Biochemist: What are we starting from?

The target, a Rieske (2Fe-2S) protein from a Candidatus Woesearchaeota archaeon: MNFIEAASLSELRELKRKLVIIDKNRIALFFLDGKVYAISAVCPHKSGSLDEGYLDEEEIICPSHAFMFNVKTGFCLNHPGYSVRSYEVKIEGEKIFIGFE

The binder, a nanobody: QVQLVESGGGLVQAGGSLRLSCAASGLTFRRYSLGWFRQAPGKEREFVAAIVGRRVTFYADSVKGRFTISRDNSKNTQYLQMNSLKPEDTAVYYCAAMLVGPVTDPREYEYWGQGTQVTVSS

The two are predicted to dock like this:
Amino acid sequence: MNFIEAASLSELRELKRKLVIIDKNRIALFFLDGKVYAISAVCPHKSGSLDEGYLDEEEIICPSHAFMFNVKTGFCLNHPGYSVRSYEVKIEGEKIFIGFE
Amino acid sequence: QVQLVESGGGLVQAGGSLRLSCAASGLTFRRYSLGWFRQAPGKEREFVAAIVGRRVTFYADSVKGRFTISRDNSKNTQYLQMNSLKPEDTAVYYCAAMLVGPVTDPREYEYWGQGTQVTVSS
Repeated sequence: MNFIEAASLSELRELKRKLVIIDKNRIALFFLDGKVYAISAVCPHKSGSLDEGYLDEEEIICPSHAFMFNVKTGFCLNHPGYSVRSYEVKIEGEKIFIGFE
Repeated sequence: QVQLVESGGGLVQAGGSLRLSCAASGLTFRRYSLGWFRQAPGKEREFVAAIVGRRVTFYADSVKGRFTISRDNSKNTQYLQMNSLKPEDTAVYYCAAMLVGPVTDPREYEYWGQGTQVTVSS
């Protein structure tokens, strides 16, 4: 697994969420309960951006069509077949890394 | 055997308040986005409010600041609190539920109540 630096931990802690783009992958980062999670930012049905959605505890709600995704796993609560990819996250110092195969 | 039942409608003077309730049987609200629509005589049904997840709410511009949508999943019930009512709010109000879709599009809502009349007089 290749880890690629994606963001600053201190910046994400303050912003709570952020979009990063790594080699055309649009990835939404979330800071939740002291941990960092990463899921694809592309809502599968209409290409909404999940980093711009409405955060309700552990769920991000797509602004276009009300799909509800768990930010830890990418699981879509109200349409499981539309779940999105989750990424492995590593933190080294103040740097956030995302794992790719 | 899915059934949505509205209650709490009636006649009220302008400036007054009403609280609508919508109780469900045959489905569990938790996975659904919930909405309220209204239809006045001679007009098309229009979006009023929606709640997605536990606390994410949407409102038509004409009701923002006056109406509040909420839900109680343990009672399989949603509510619309309507304050500062105006004669223009007179309509039949419909409760609706959908799994996914644009919250303002009535065509995306799978289940509908029969409606409750709200009449606001001067």

Structural biologist: The starting nanobody has no reliable pose on the target. All structures and binding effects here are computed, not measured. Numbering is sequential along each chain.

Biochemist: The first trial is V100F, in the binder's CDR3.

Structural biologist: With no pose, V100 has no assignable contacts. Predicted affinity increases, making this the template, our running best. F100 rests against the target's F67 and H79, probably pairing ring with ring.

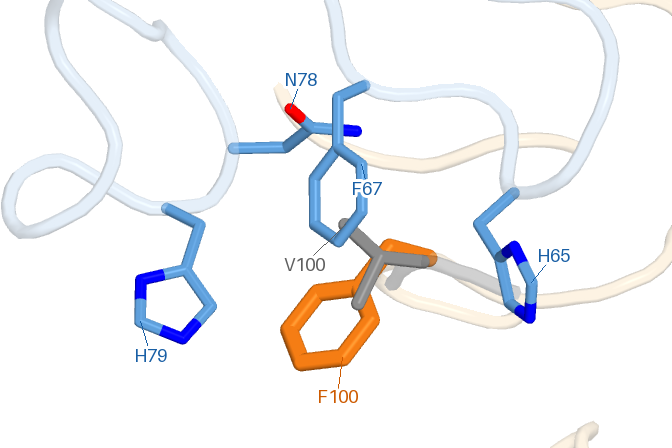
V100F near F67 and H79, with the old side chain gray, the new orange and target residues blue. Here and below, any dashes link polar atoms that lie close in one sampled model; only those that persist from model to model count as bonds in the text.

Biochemist: What about R30A/G101E?

Structural biologist: R30, in CDR1, forms a salt bridge with the target's E59, and G101 bonds backbone to backbone with its H65. Predicted affinity decreases sharply, and the pose becomes uncertain. Glutamate may crowd that close backbone approach, though the lost bridge could also matter.

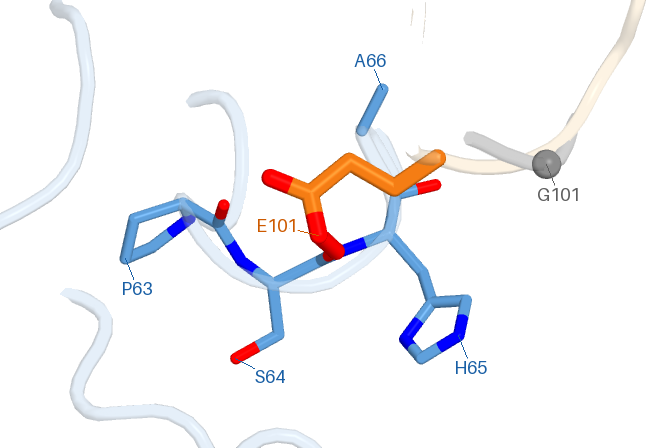
G101E near the target's S64 and H65.

Biochemist: And R54K/F58L/L99Y/F100N?

Structural biologist: In CDR2, R54 engages the target's acidic D56, E57 and E59, while F58 leans on its Y54. L99 packs and hydrogen-bonds with target N78; F100 meets F67 and H79. The set is predicted to diminish binding greatly. No dependable pose remains, perhaps because both loops are disturbed together.

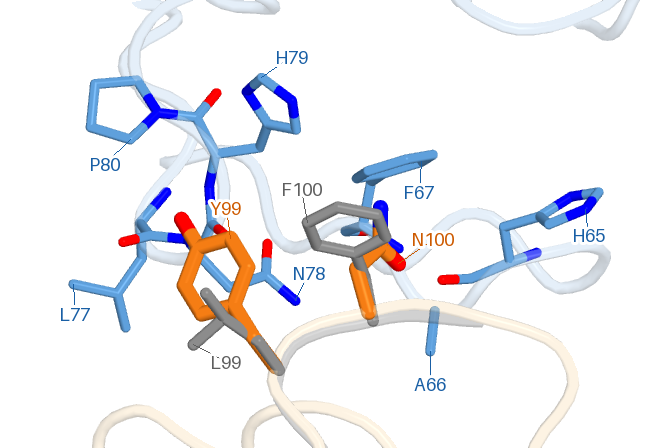
F100N/L99Y overlaid on the earlier pose, near target F67, N78 and H79.

Biochemist: Next, R31K/V56A/F100V/V103L?

Structural biologist: On the target, R31 contacts L77, V56 covers Y54 and I61, F100 meets F67 and H79, and V103 grazes A66. Predicted affinity decreases, with no clear placement. Shrinking two hydrophobic side chains plausibly costs packing.

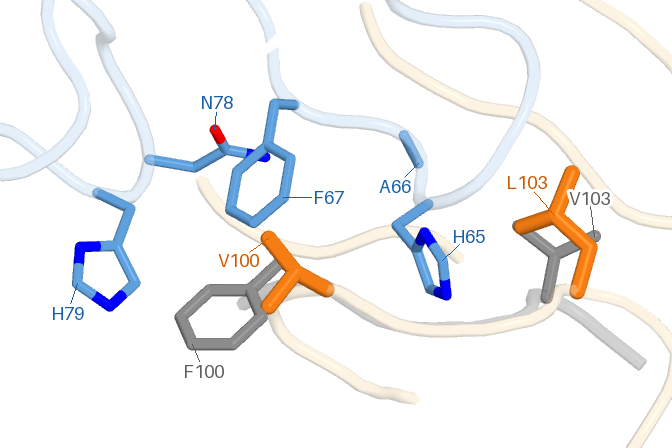
F100V/V103L near the target's A66, F67 and H79.

Biochemist: How does V52I/V103I/R107E/Y109W fare?

Structural biologist: V52 nestles against the target's I61, A66 and M68. V103 skims A66, and the other two make no lasting contact. These mutations are predicted to diminish binding, leaving the pose unresolved. Position 52 may be tight, but nothing isolates it.

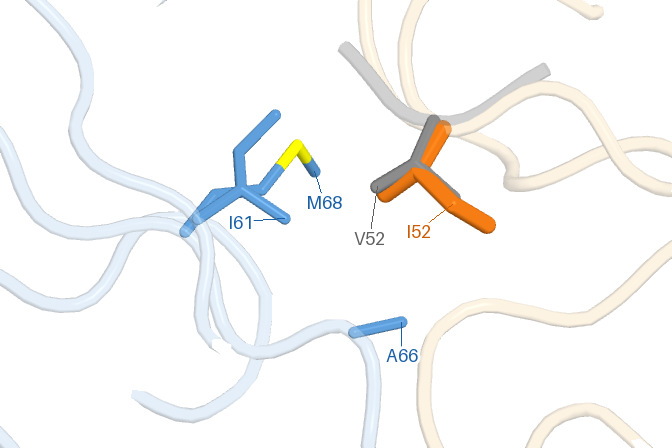
V52I near the target's I61, A66 and M68.

Biochemist: Then G53R/F100Y?

Structural biologist: G53 brushes target D56, I61 and M68; F100 lies on F67 and H79. Predicted affinity decreases steeply, without a trustworthy pose. Either arginine's bulky tip or tyrosine's hydroxyl might fit poorly.

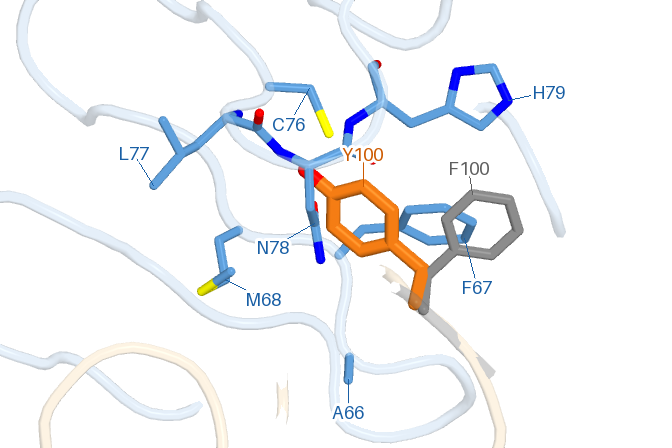
F100Y overlaid on the earlier pose, near target F67 and H79.

Biochemist: What does F100V/P102G do?

Structural biologist: F100 has those same partners, and P102 sits against the target's H65. The pair is predicted to diminish binding, and the placement is lost. Removing both a ring and a rigid proline may loosen this template's CDR3.

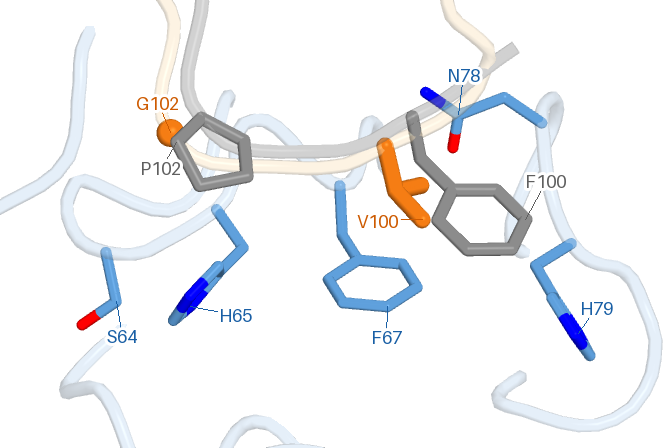
F100V/P102G near the target's H65, F67 and H79.

Biochemist: And R55T/V56L, in CDR2?

Structural biologist: R55 makes a backbone hydrogen bond with target D56, and V56 covers Y54 and I61. Predicted affinity increases greatly, so this becomes the template. T55 packs against Y54 and hydrogen-bonds to both Y54 and D56. L56 keeps valine's partners, while F58 leaves Y54. Threonine's short polar side chain and leucine's longer reach may both suit this strand.

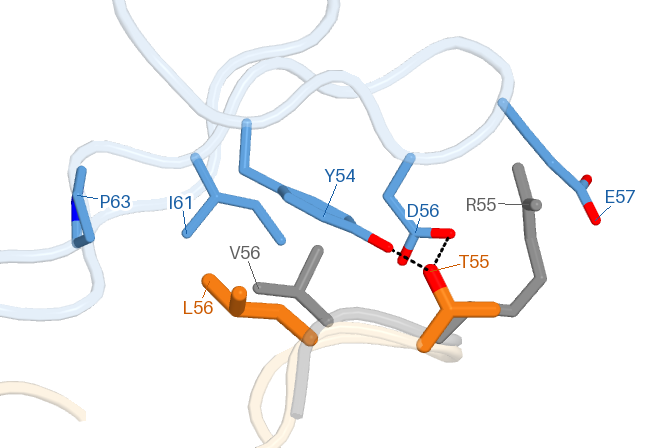
R55T/V56L near the target's Y54, D56 and I61.

Biochemist: What about R30F/R31I/G53K/P102K?

Structural biologist: R30 pairs with target E59, and both arginines touch L77. G53 brushes D56, I61 and M68, and P102 rests on H65. The combination is predicted to boost binding and becomes the template. K53 lies along D56, E59 and I61, forming salt bridges with E57 and E59. F30 has no stable contact, I31 and K102 touch only lightly, and V52 loses M68. T55 gains a backbone bond to D56. Lysine suits the acidic patch, but the gain belongs to the whole set.

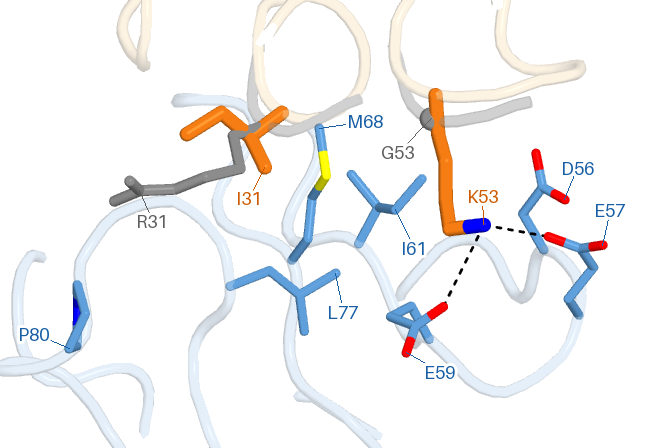
G53K/R31I near the target's E57, E59 and L77.

Biochemist: Suppose we take K53G/F100V.

Structural biologist: K53 holds those salt bridges, and F100 meets target F67 and H79. Predicted affinity is essentially unchanged, so the template stays. G53 makes only glancing contacts, while V100 reaches F67, N78 and H79, and I31 settles onto L77. Apparently neither lysine nor phenylalanine is indispensable here.

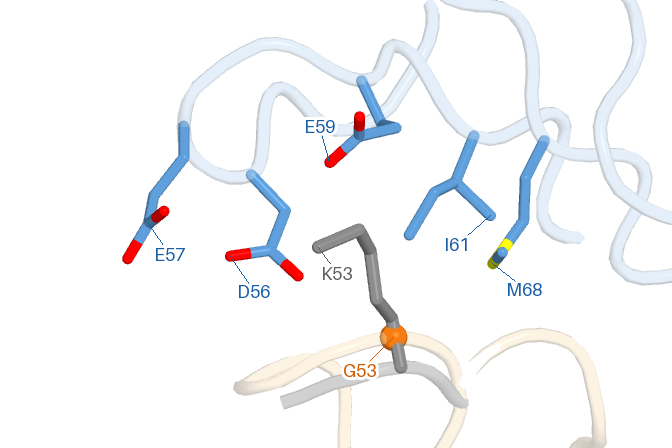
K53G near the target's D56, E57 and E59.

Biochemist: And K53G/G101F?

Structural biologist: K53 bridges to target E57 and E59; G101 bonds to the H65 backbone. This is predicted to diminish binding severely, with no reliable pose. Since K53G was just tolerated, suspicion falls on phenylalanine obstructing the backbone pairing.

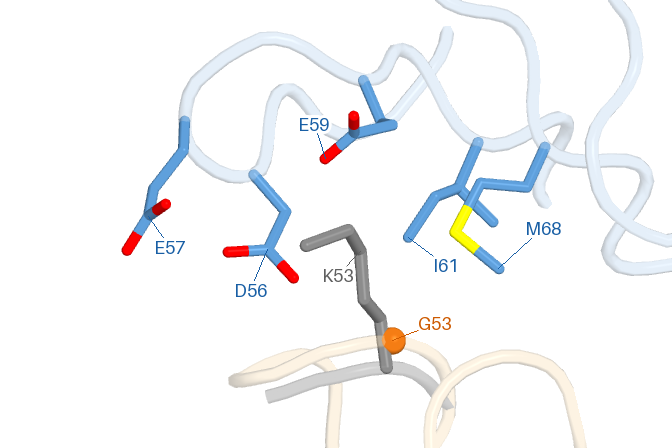
K53G beside the target's E57, E59 and I61.

Biochemist: Next is T28I/L56V/F100V/K102R.

Structural biologist: T28 makes no consistent contact. On the target, L56 covers Y54 and I61, F100 meets F67 and H79, and K102 skims S64 and H65. Predicted affinity decreases. V56 keeps its partners and R102 packs against H65, but V100 misses H79 and T55 loses a hydrogen bond to Y54. The smaller valines may fit less snugly.

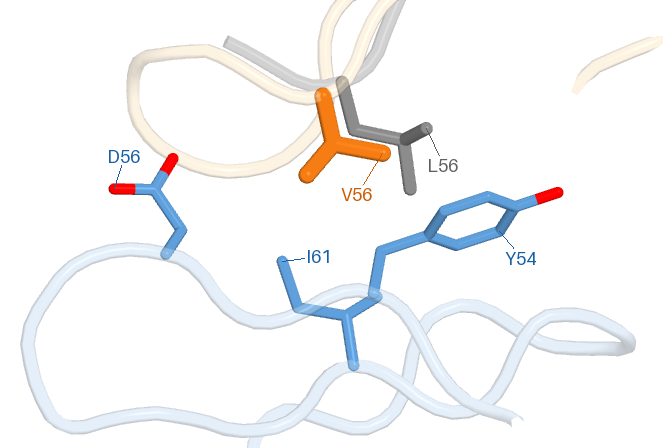
L56V near the target's Y54 and I61.

Biochemist: How about K53G/K102G?

Structural biologist: K53 engages the target's acidic patch, and K102 grazes S64 and H65. Predicted affinity holds about level, and the template stands. Both glycines touch lightly, while R54 picks up a salt bridge with E59, perhaps compensating for the missing lysine.

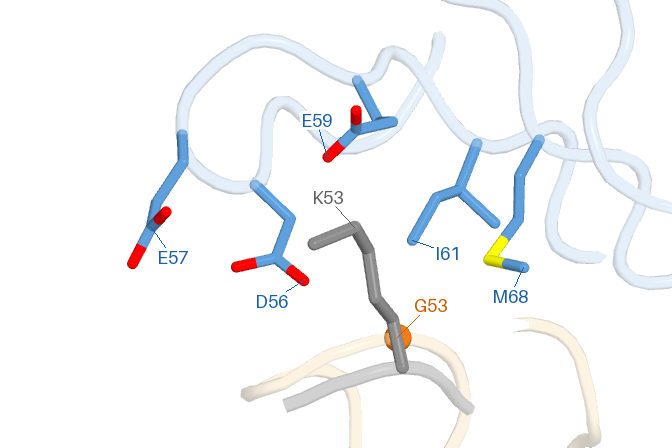
K53G near the target's E57, E59 and M68.

Biochemist: And I31W/V52Y?

Structural biologist: I31 lightly touches target M68, L77 and N78; V52 sits against I61 and A66. Predicted affinity decreases greatly, and no convincing pose emerges. Large rings may overfill this space.

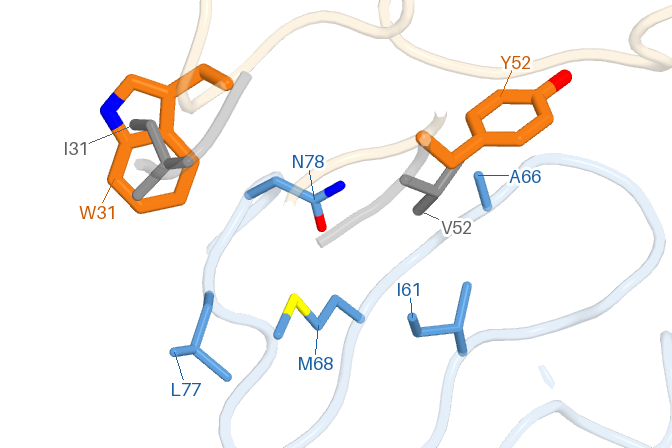
V52Y/I31W near the target's I61, A66 and L77.

Biochemist: What happens with I31Y/F58Y/G101E/K102Y?

Structural biologist: Three contacts are light: I31 around target L77, F58 at P63, and K102 at S64 and H65. G101 bonds to H65's backbone. The set is predicted to diminish binding strongly, leaving placement uncertain. Replacing G101 is again a suspect, though the tyrosines may contribute.

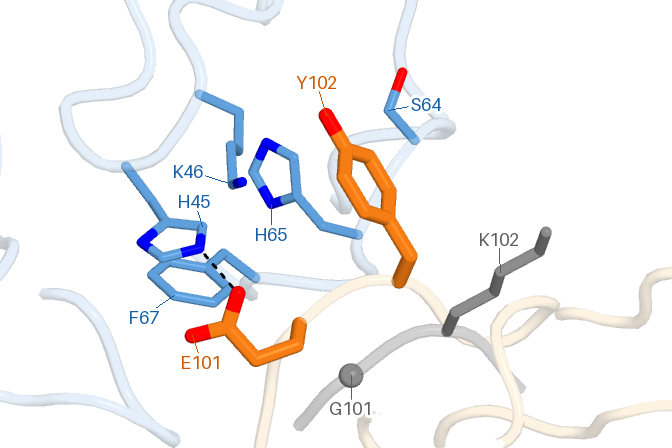
G101E/K102Y near the target's S64 and H65.

Biochemist: And K53R/T55P/L99Y/G101P?

Structural biologist: On the target, K53 bridges to E57 and E59, T55 bonds to Y54 and D56, L99 to N78, and G101 to H65. Predicted affinity decreases sharply, with no settled pose. Proline lacks a backbone NH, so it may disrupt hydrogen bonding in both loops.

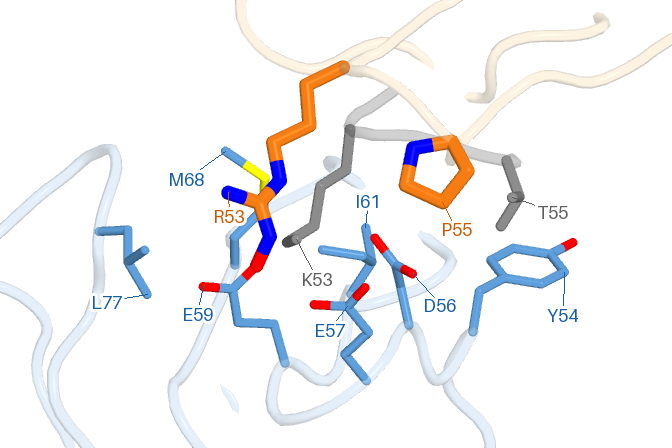
K53R/T55P near the target's Y54, D56 and E59.

Biochemist: Which design comes out best?

Structural biologist: The one carrying R30F/R31I/G53K/R55T/V56L/V100F/P102K, with predicted affinity far above the start and a moderately confident interface. Its sequence: QVQLVESGGGLVQAGGSLRLSCAASGLTFFIYSLGWFRQAPGKEREFVAAIVKRTLTFYADSVKGRFTISRDNSKNTQYLQMNSLKPEDTAVYYCAAMLFGKVTDPREYEYWGQGTQVTVSS

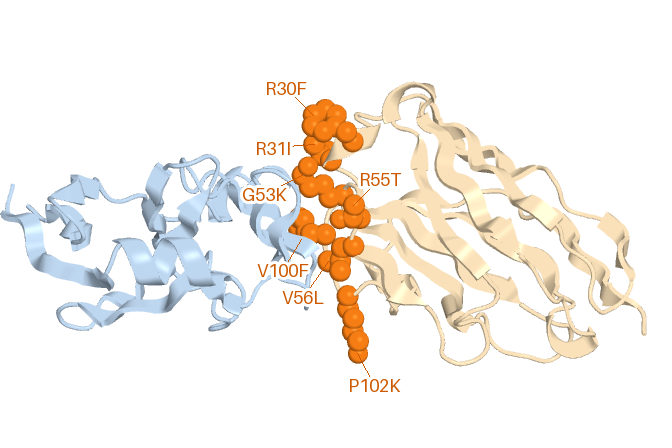
The final complex, target pale blue and binder pale orange, with side chains that differ from the start as orange spheres.

Biochemist: So what does this target want?

Structural biologist: The predictions favor a grip through CDR2 and CDR3. In CDR2, they favor compact V52 against the target's I61 and A66, hydrogen-bonding T55 against its Y54 and D56, and hydrophobic L56 over its Y54 and I61. Positive charge from R54 complements the target's acidic patch, with K53 apparently optional.

In CDR3, they favor L99 against the target's N78, a hydrophobic residue at 100, preferably phenylalanine, against its F67 and H79, and glycine at 101 for backbone pairing with its H65.

They argue against replacing G101, large rings at 31, 52 or 99, arginine at 53, polar groups at 100, and proline at 55. Each was seen only alongside other mutations, so these cautions remain inferences.